# Nanobody substitutions against an AsnC family transcriptional regulator from Betaproteobacteria

Target: MALLDPAKIGLGLQAYVRVVLEKRGNTHVQSFIDAVQRWPEVINCFAMTGEMDYLLQVYFEDLEHFSRFVMDELLQQQGVEDVKSSFVLKEIKRTTSLPLSQLRSL

Starting nanobody, numbered sequentially: QVQLQESGGGLVQAGGSLRLSCAASGNNLIILIMGWYRQAPGKEREFVAGIFKESTTYADSVKGRFTISRDNAKNTVYLQMNSLKPEDTAVYYCAAILLSDLNLYWGQGTQVTVSS

Structure prediction before any mutation:
């Protein structure tokens, strides 16, 4: 499968969005997960250990697109307690190669 | 460090109006998004309204009755609440996302009580 260059298709802004959900019951979690599946801007979503619950990898056209997504979709989810976002300034390393040194013992 | 201070809460009769204000203060303050949430006793905090530039979004339960607006020169957001109902009774919280760090911040809340 060929890798698309996001900038060449008008996706000039990559962000990582850290979400904390209120810790009451399971209704917020499933509702949030279902919403994530519907958001085309979200390329990956990971349940995380530590200080956040979910990490979203997101692509946007620009800051305006990010702001509309956050206001119209993310902040409206029931149980969202905290949101911290970071824009990617520069991609220092990019590879599709996996490390294979562990295979030498086989 | 940003501080959000709500004001304008109080007691009002059903059908009445209130205007809430939230002033943001802090160093190098550029606010991307401002909004209002509310929490009634025994219920979860819920979204009420948000504003980004001229774009606004409202929860279905308040559409047509509440209006959000903002004064960028004062770093202040307003919530005009008309046709108030007893079910609008809650603590109303101001929220903001700053351009500088893209983090969500909360105010202390202001009580709104609507009597029948």
């Amino acid at each position: 499968m060929a890798l698309l260059d996001p900038a060449k298709i008008g996706l000039g802004l990559q962000a990582y969005v850290r979400v904390v959900l209120e810790k009451r019951g399971n209704t917020h979690v499933q509702s949030f997960i279902d919403a994530v599946q519907r958001w085309p801007e979200v390329i990956n979503c990971f349940a995380m250990t530590g200080e956040m619950d979910y990490l979203l990898q997101v692509y946007f056209e620009d800051l305006e697109h990010f702001s509309r997504f956050v206001m119209d979709e993310l902040l409206q989810q029931q149980g969202v307690e905290d949101v911290k976002s970071s824009f990617v300034l520069k991609e220092i390393k990019r590879t599709t190669s996996l490390p294979l040194s562990q295979l030498r013992s086989l | 460090q940003v501080q959000l201070q709500e004001s304008g809460g109080g007691l009002v009769q059903a059908g009445g109006s209130l205007r809430l204000s939230c002033a943001a203060s802090g160093n190098n303050l550029i606010i991307l998004i401002m909004g209002w949430y509310r929490q009634a006793p025994g219920k979860e905090r819920e979204f009420v309204a948000g504003i980004f530039k001229e774009s606004t979004t409202y929860a279905d339960s308040v559409k047509g009755r509440f209006t959000i607006s903002r004064d960028n020169a004062k770093n202040t957001v307003y919530l005009q609440m008309n046709s108030l109902k007893p079910e609008d009774t809650a603590v109303y919280y101001c929220a903001a996302i700053l351009l500088s760090d893209l983090n969500l911040y909360w105010g202390q809340g202001t009580q709104v009580t609507v009597s029948s």

All structures and binding outcomes described here were computed, not measured.

## 1. Ile30Ser + Asn103Arg

In the nanobody's CDR1, Ile30 made no lasting contact, while Asn103 in CDR3 lay against target Lys84. The variant was superior by the score and became the baseline. Ser30 remained uninvolved, but Arg103 formed a salt bridge with target Asp82. That pairing probably outweighed repulsion from Lys84, which it still touched.

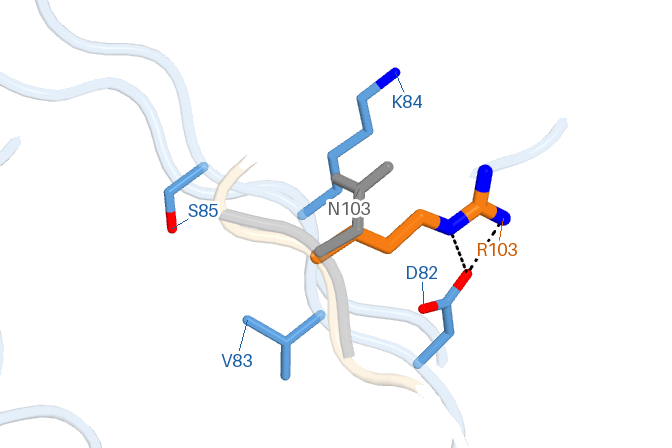
Asn103Arg beside target Asp82 and Lys84, with the old side chain gray, the new one orange and target residues blue. These views use one predicted model apiece and draw its polar contacts as dashes; the text follows the consensus of the predictions, so the two can differ.

## 2. Leu32Met + Thr57Ile + Leu104Phe

Leu32 touched target Leu63, Phe66 and Ser67, and Thr57 in CDR2 hydrogen-bonded to target Asp72. Leu104 met target Leu75 and paired with the backbone of Val83. Predicted affinity was far lower, and no reliable pose emerged. Crowding by Phe104 or loss of the Thr57 hydroxyl may have contributed.

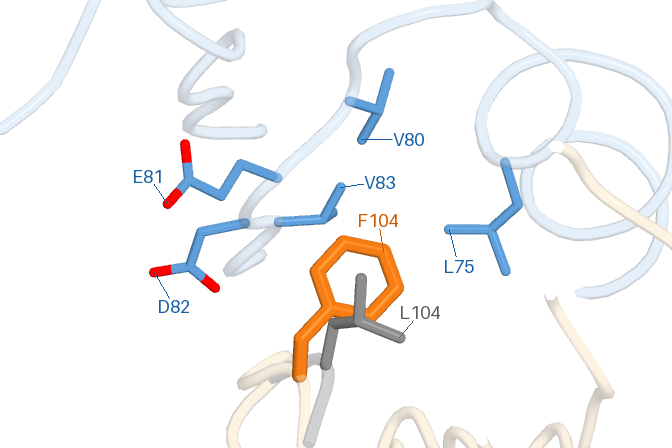
Leu104Phe overlaid on the baseline pose, near target Leu75 and Val83.

## 3. Gly50Phe + Leu102Ser

Gly50 in CDR2 only grazed target Met71. Leu102 rested against target Phe66 and Phe87 and shared a backbone hydrogen bond with Ser85. The calculation disfavored this variant. Phe50 reached target Met71 and Leu75, and Thr57 exchanged target Asp72 for Gln76. Ser102 kept the backbone bond but lost both aromatic neighbors, a likely cost in hydrophobic burial.

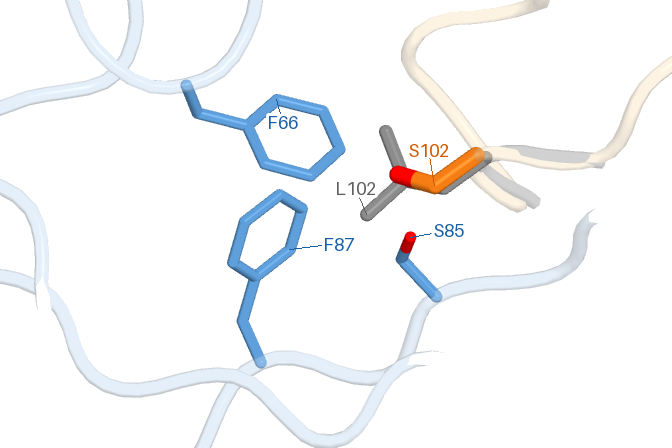
Leu102Ser with target Phe66, Ser85 and Phe87.

## 4. Phe52Ser + Ser55Gln + Asp101Lys

Phe52 covered the target helix at Glu64, Ser67 and Met71, Ser55 hydrogen-bonded to target Arg68, and Asp101 brushed target Lys84 and Ser85. The variant was expected to be a much weaker binder and could not be placed with confidence. Removing the ring and bringing a positive charge near Lys84 were both plausible liabilities.

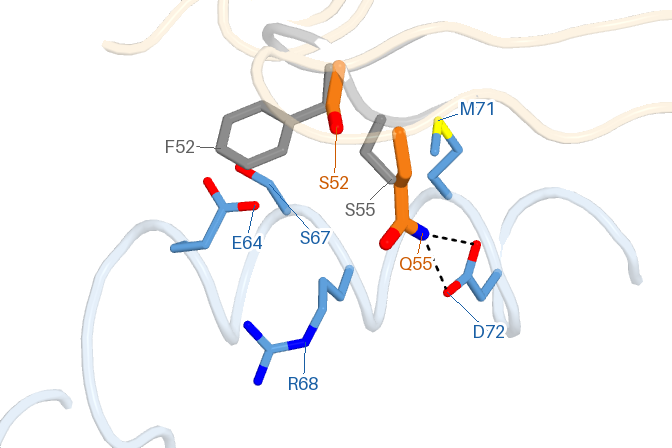
Phe52Ser and Ser55Gln near target Glu64, Ser67, Arg68 and Met71.

## 5. Gly50Met + Lys53Arg + Ile97Val

All three original residues made only marginal contact: Gly50 with target Met71, Lys53 with target Glu64, and Ile97 with target Val70 and Leu75. Predicted affinity fell. Met50 nevertheless reached Met71 and Leu75, Arg53 formed a salt bridge with Glu64, and Val97 stayed peripheral. Framework Glu44 lost its packing against target His28, but the contacts offered no clear explanation.

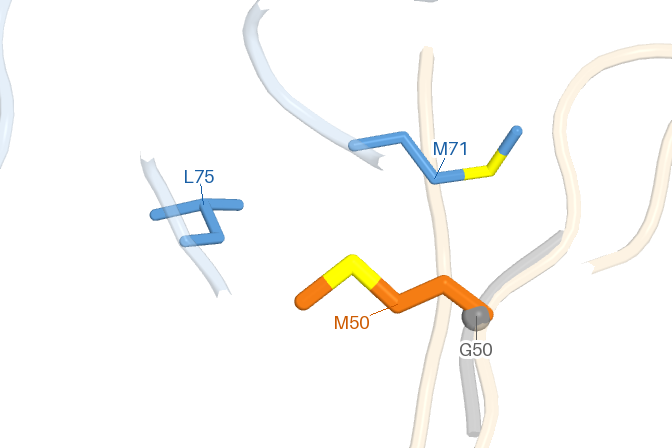
Gly50Met with target Met71 and Leu75.

## 6. Leu32Tyr + Ile51Val + Leu102Trp

Leu32 and Leu102 shared target Phe66, the former also touching Leu63 and Ser67, the latter Ser85 and Phe87. Ile51 skimmed target Met71. The variant was about level by the score, and the baseline was retained. In a shifted pose, Tyr32 hydrogen-bonded to target Ser67 and the Leu63 backbone, Trp102 added Leu63 to its contacts, and Val51 changed little. This surface apparently accommodated larger rings without net benefit.

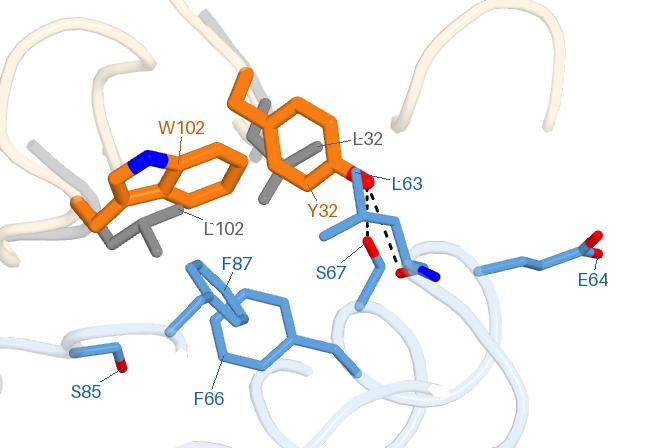
Leu102Trp and Leu32Tyr around target Leu63, Phe66, Ser67 and Phe87.

## 7. Ile33Leu + Asp101Trp

Ile33 in CDR1 nestled against target Ser67, Val70 and Met71, whereas Asp101 lay at the margin by target Lys84 and Ser85. The variant was far inferior by the score, with no dependable pose. Leucine branches differently from isoleucine and may have fitted the helix poorly, although the bulky tryptophan could equally have been responsible.

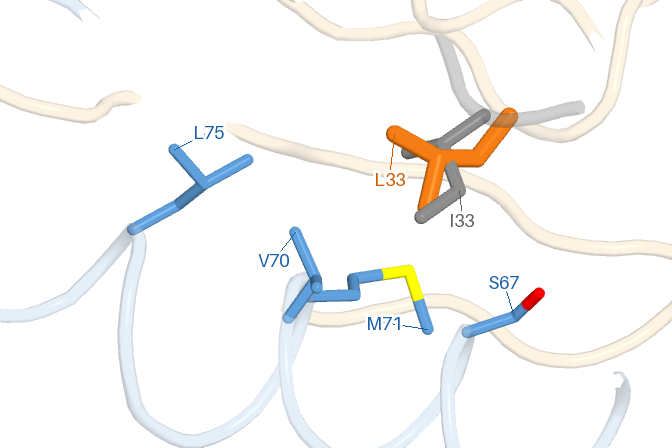
Ile33Leu near target Ser67, Val70 and Met71.

## 8. Phe52Leu + Ile97Pro

Phe52 spanned target Glu64, Ser67 and Met71, and Ile97 lightly touched target Val70 and Leu75. The calculation strongly disfavored the pair and yielded no convincing complex. Leucine lacks the ring's flat face, while proline removes a backbone hydrogen-bond donor and might have distorted the base of CDR3.

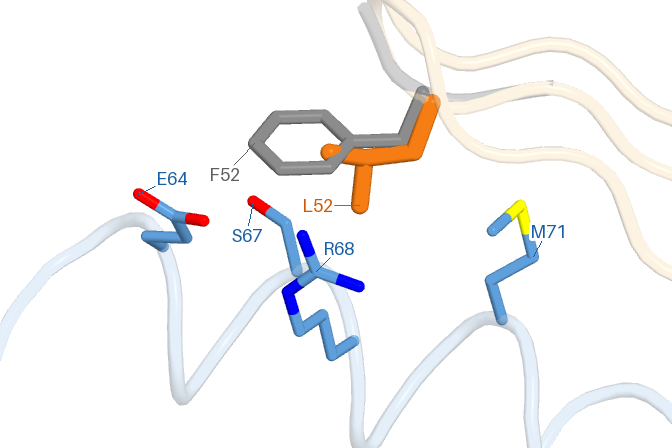
Phe52Leu overlaid on the baseline pose, near target Glu64, Ser67 and Met71.

## 9. Phe52Tyr + Lys53Gly + Arg103Ser

Phe52 lay along the target helix, Lys53 grazed target Glu64, and Arg103 held its salt bridge to target Asp82. A weaker binder was predicted. Tyr52 preserved the ring's contacts, but Gly53 made none that lasted, and framework Arg45 lost its backbone bond to target Gln78. Ser103 could not pair with Asp82, which probably contributed to the decline.

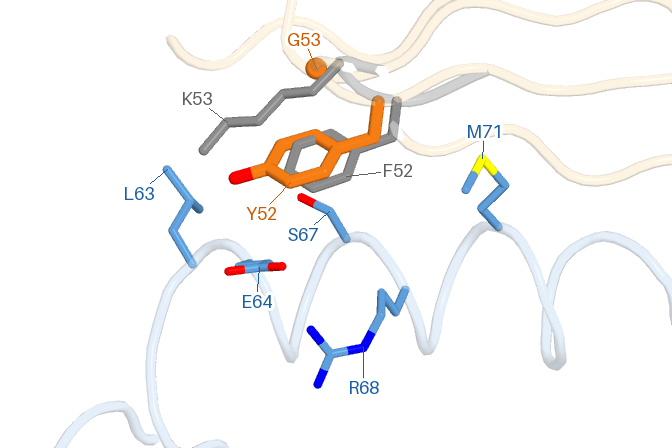
Phe52Tyr and Lys53Gly beside target Glu64, Ser67 and Met71.

## 10. Thr57Ile + Leu102Asn

Thr57 hydrogen-bonded to target Asp72, and Leu102 sat against target Phe66, Ser85 and Phe87. Predicted affinity dropped sharply, and the binding pose was uncertain. A polar amide was probably ill suited to the phenylalanines, but Ile57, also present in variant 2, remained a suspect.

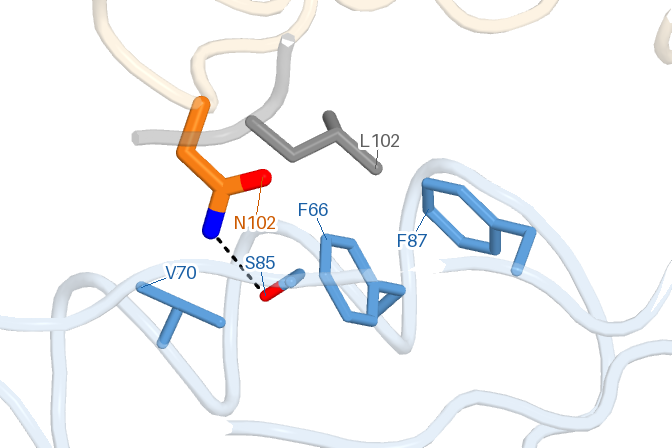
Leu102Asn near target Phe66, Ser85 and Phe87.

## 11. Leu32Asn + Ile33Asp

These CDR1 neighbors together covered target Leu63, Phe66, Ser67, Val70 and Met71. The variant was heavily disfavored by the calculation, which found no trustworthy pose. Burying an amide and a carboxylate against this largely nonpolar face would probably have stripped away their water with little compensation.

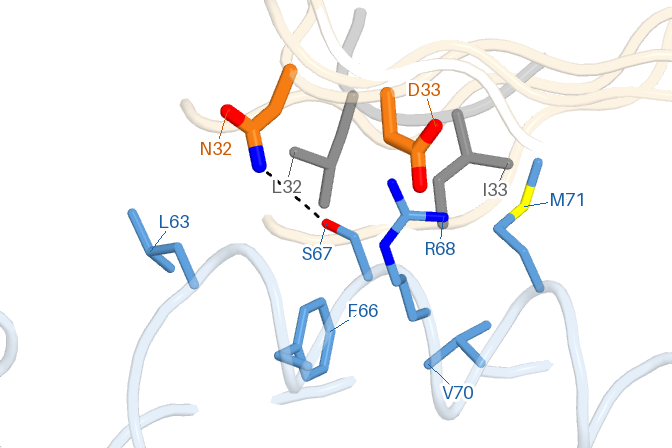
Ile33Asp and Leu32Asn near target Leu63, Phe66, Val70 and Met71.

## 12. Phe52Lys + Arg103Trp

Phe52 contacted target Glu64, Ser67 and Met71, while Arg103 paired with target Asp82 beside Lys84. The result was inferior by the score. Lys52 lay along the helix and gained a salt bridge to Glu64, and Trp103 still touched Lys84. As in variant 9, however, the Asp82 bridge and the backbone bond from Arg45 to target Gln78 disappeared, again suggesting that arginine mattered at position 103.

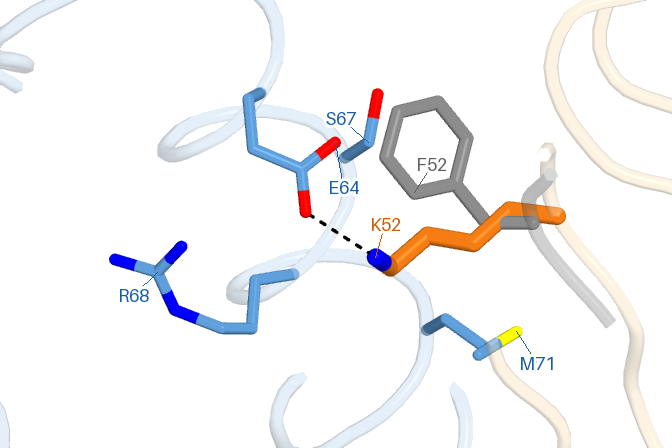
Phe52Lys with target Glu64, Ser67, Arg68 and Met71.

## 13. Gly50Asp + Thr57Ala

Gly50 scarcely reached target Met71, and Thr57 hydrogen-bonded to target Asp72. This variant was expected to be a stronger binder and became the baseline. Asp50 touched Met71 and formed a salt bridge with target Arg68, despite the nearby negative Asp72, while Ala57 gave up the hydrogen bond. The pose shifted, and framework Tyr37 and Arg45 found new hydrogen bonds to the target backbone. Charge pairing may have supplied what Phe50 and Met50 could not, though Asp50 was not tested alone.

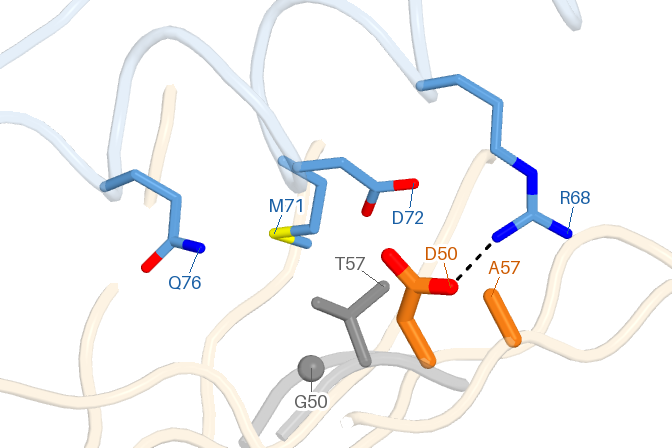
Gly50Asp and Thr57Ala with target Arg68, Met71 and Asp72.

## 14. Ile97Phe + Leu102Val

In the new baseline, Ile97 pressed against target Val70 and Met71, and Leu102 contacted target Phe66 and the strand from Ser85 to Phe87. Predicted affinity was much lower, with no credible pose. Phenylalanine may have crowded the helix, while the shorter valine may have left a gap.

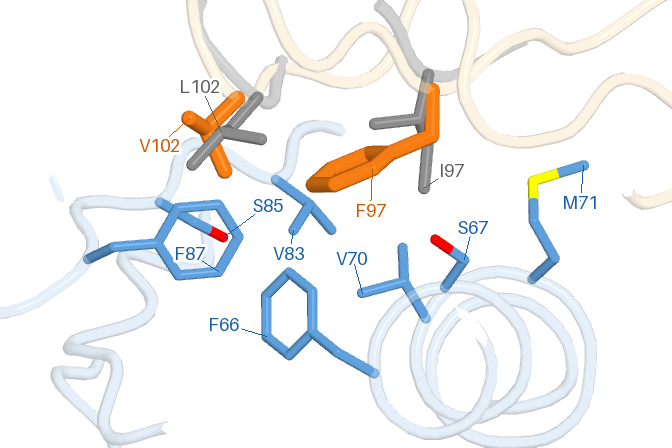
Leu102Val and Ile97Phe near target Phe66, Val70, Met71 and Phe87.

## 15. Ser55Leu + Ala95Leu

Ser55 now hydrogen-bonded to target Glu64 and Arg68, and Ala95, at the start of CDR3, touched target Met71. The variant proved far inferior by the score and lacked a reliable pose. Leu55 had no hydroxyl to offer the charged residues, and Leu95 may have been too large for its space.

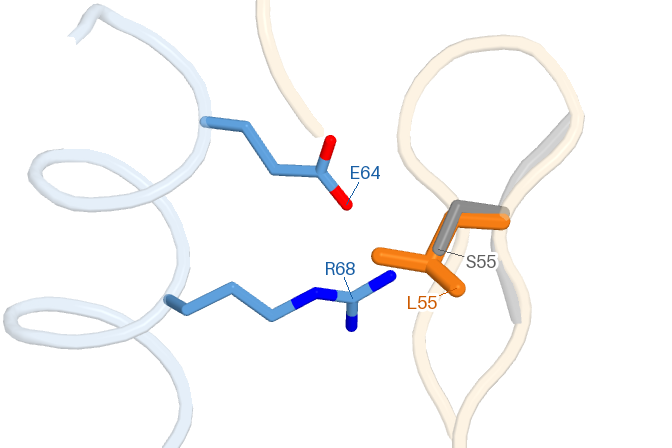
Ser55Leu overlaid on the baseline pose, beside target Glu64 and Arg68.

## 16. Ala57Glu + Leu98Gly + Leu99Glu

Ala57 lay just within reach of target Arg68 and Asp72. In CDR3, Leu98 had no persistent partner and Leu99 touched target Leu63. The calculation favored the variant, which became the baseline. Glu57 settled against Arg68 without a salt bridge, and framework Phe47 gained contact with Asp72. Neither Gly98 nor Glu99 steadily engaged the target. Added negative charge near Arg68 or fewer exposed leucines might have helped, but these effects were not separated.

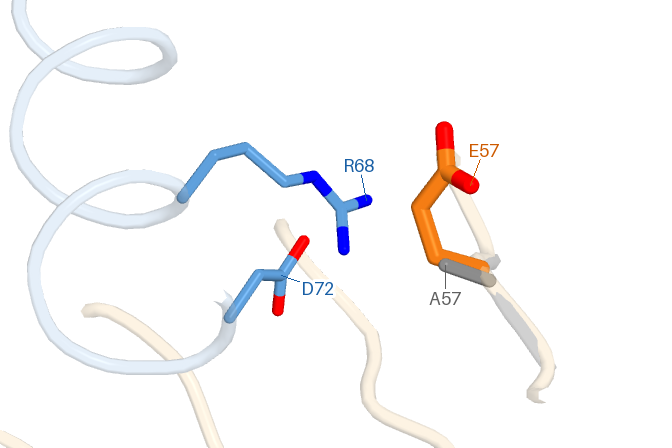
Ala57Glu with target Arg68 and Asp72.

## 17. Leu32Tyr + Ser55Gly + Leu102Gly

Leu32 touched target Leu63 and Phe66, Ser55 bonded to target Glu64 and Arg68, and Leu102 leaned on target Phe66 and Phe87. A far weaker binder was expected, and its placement was unresolved. Because Tyr32 had been tolerated in variant 6, albeit in another background, the two side chains lost to glycine were the likelier cause.

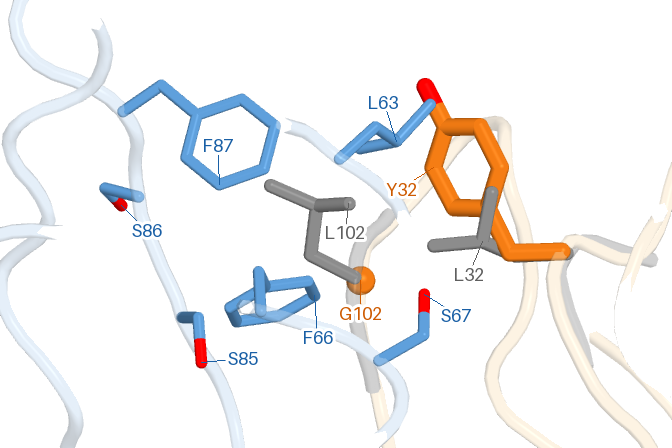
Leu102Gly and Leu32Tyr overlaid on the baseline pose, near target Leu63, Phe66 and Phe87.

## 18. Ile33Leu + Ser55Ala + Asp101Glu

Ile33 met target Ser67 and Met71, Ser55 linked target Glu64 and Arg68, and Asp101 brushed target Lys84 and Ser85. These modest changes were strongly disfavored by the calculation, leaving no well-defined pose. Loss of the serine hydroxyl was a plausible cause. Yet Ile33Leu and a substitution at 101 had also coincided in variant 7, so neither could be excluded.

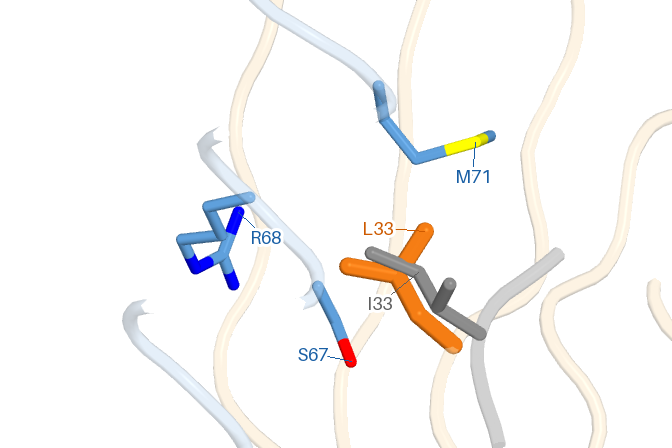
Ile33Leu near target Ser67, Arg68 and Met71.

## 19. Asp50Asn + Phe52Tyr

Asp50 paired with target Arg68 and touched Met71, while Phe52 contacted target Leu63, Glu64 and Ser67. Predicted affinity was far lower. Asn50 hydrogen-bonded to target Arg68 and Asp72 but left Met71, Tyr52 lost Leu63, and framework Tyr37 lost its hold on target Gln76. Glu57 took over the Arg68 salt bridge, though close to Asp72, suggesting that the position of the charge mattered as well as its presence.

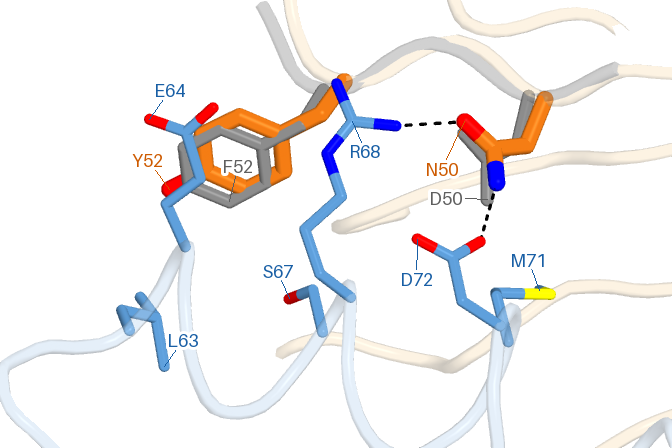
Phe52Tyr and Asp50Asn with target Leu63, Glu64, Arg68 and Asp72.

## The resulting design and the target's preferences

Variant 16 was the best overall, carrying Ile30Ser + Gly50Asp + Thr57Glu + Leu98Gly + Leu99Glu + Asn103Arg relative to the start. It was far superior to the starting nanobody by the score, and its interface was predicted with moderate confidence.

Final nanobody: QVQLQESGGGLVQAGGSLRLSCAASGNNLSILIMGWYRQAPGKEREFVADIFKESTEYADSVKGRFTISRDNAKNTVYLQMNSLKPEDTAVYYCAAIGESDLRLYWGQGTQVTVSS

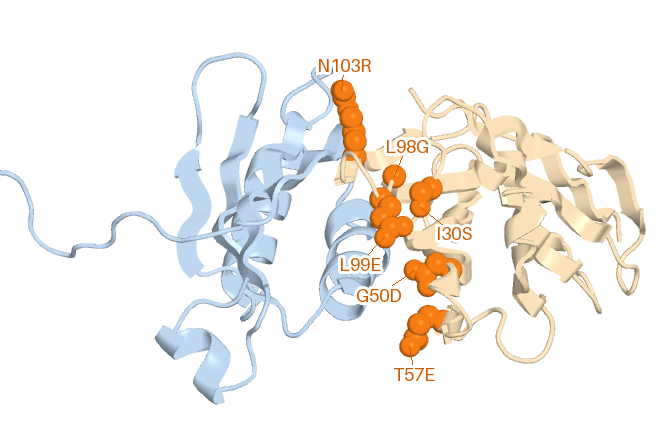
The final complex, with the target pale blue, the nanobody pale orange and side chains that differ from the start as orange spheres.

The predictions favored hydrophobic coverage of the target's helical face from Leu63 to Met71, supplied by nanobody Leu32, Ile33, Phe52, Ala95 and Ile97. Along the target strand, Leu102 and Leu104 combined side-chain packing with backbone hydrogen bonds to Ser85 and Val83. Position 102 appeared to need a large hydrophobic residue against target Phe66 and Phe87. Framework Tyr37, Arg45, Phe47 and Trp106, never varied, held the region around target Leu75 and Gln76.

Around this core, the predictions favored complementary polar groups: Asp50 and Glu57 near target Arg68, a small hydroxyl at 55 between target Glu64 and Arg68, and Arg103 opposite target Asp82.

They argued against polar residues at both 32 and 33, small or polar residues at 102, bulky hydrophobic residues at 50, and replacement of Phe52, Ser55 or Arg103. Because substitutions always came in groups, these preferences remained inferences about individual positions.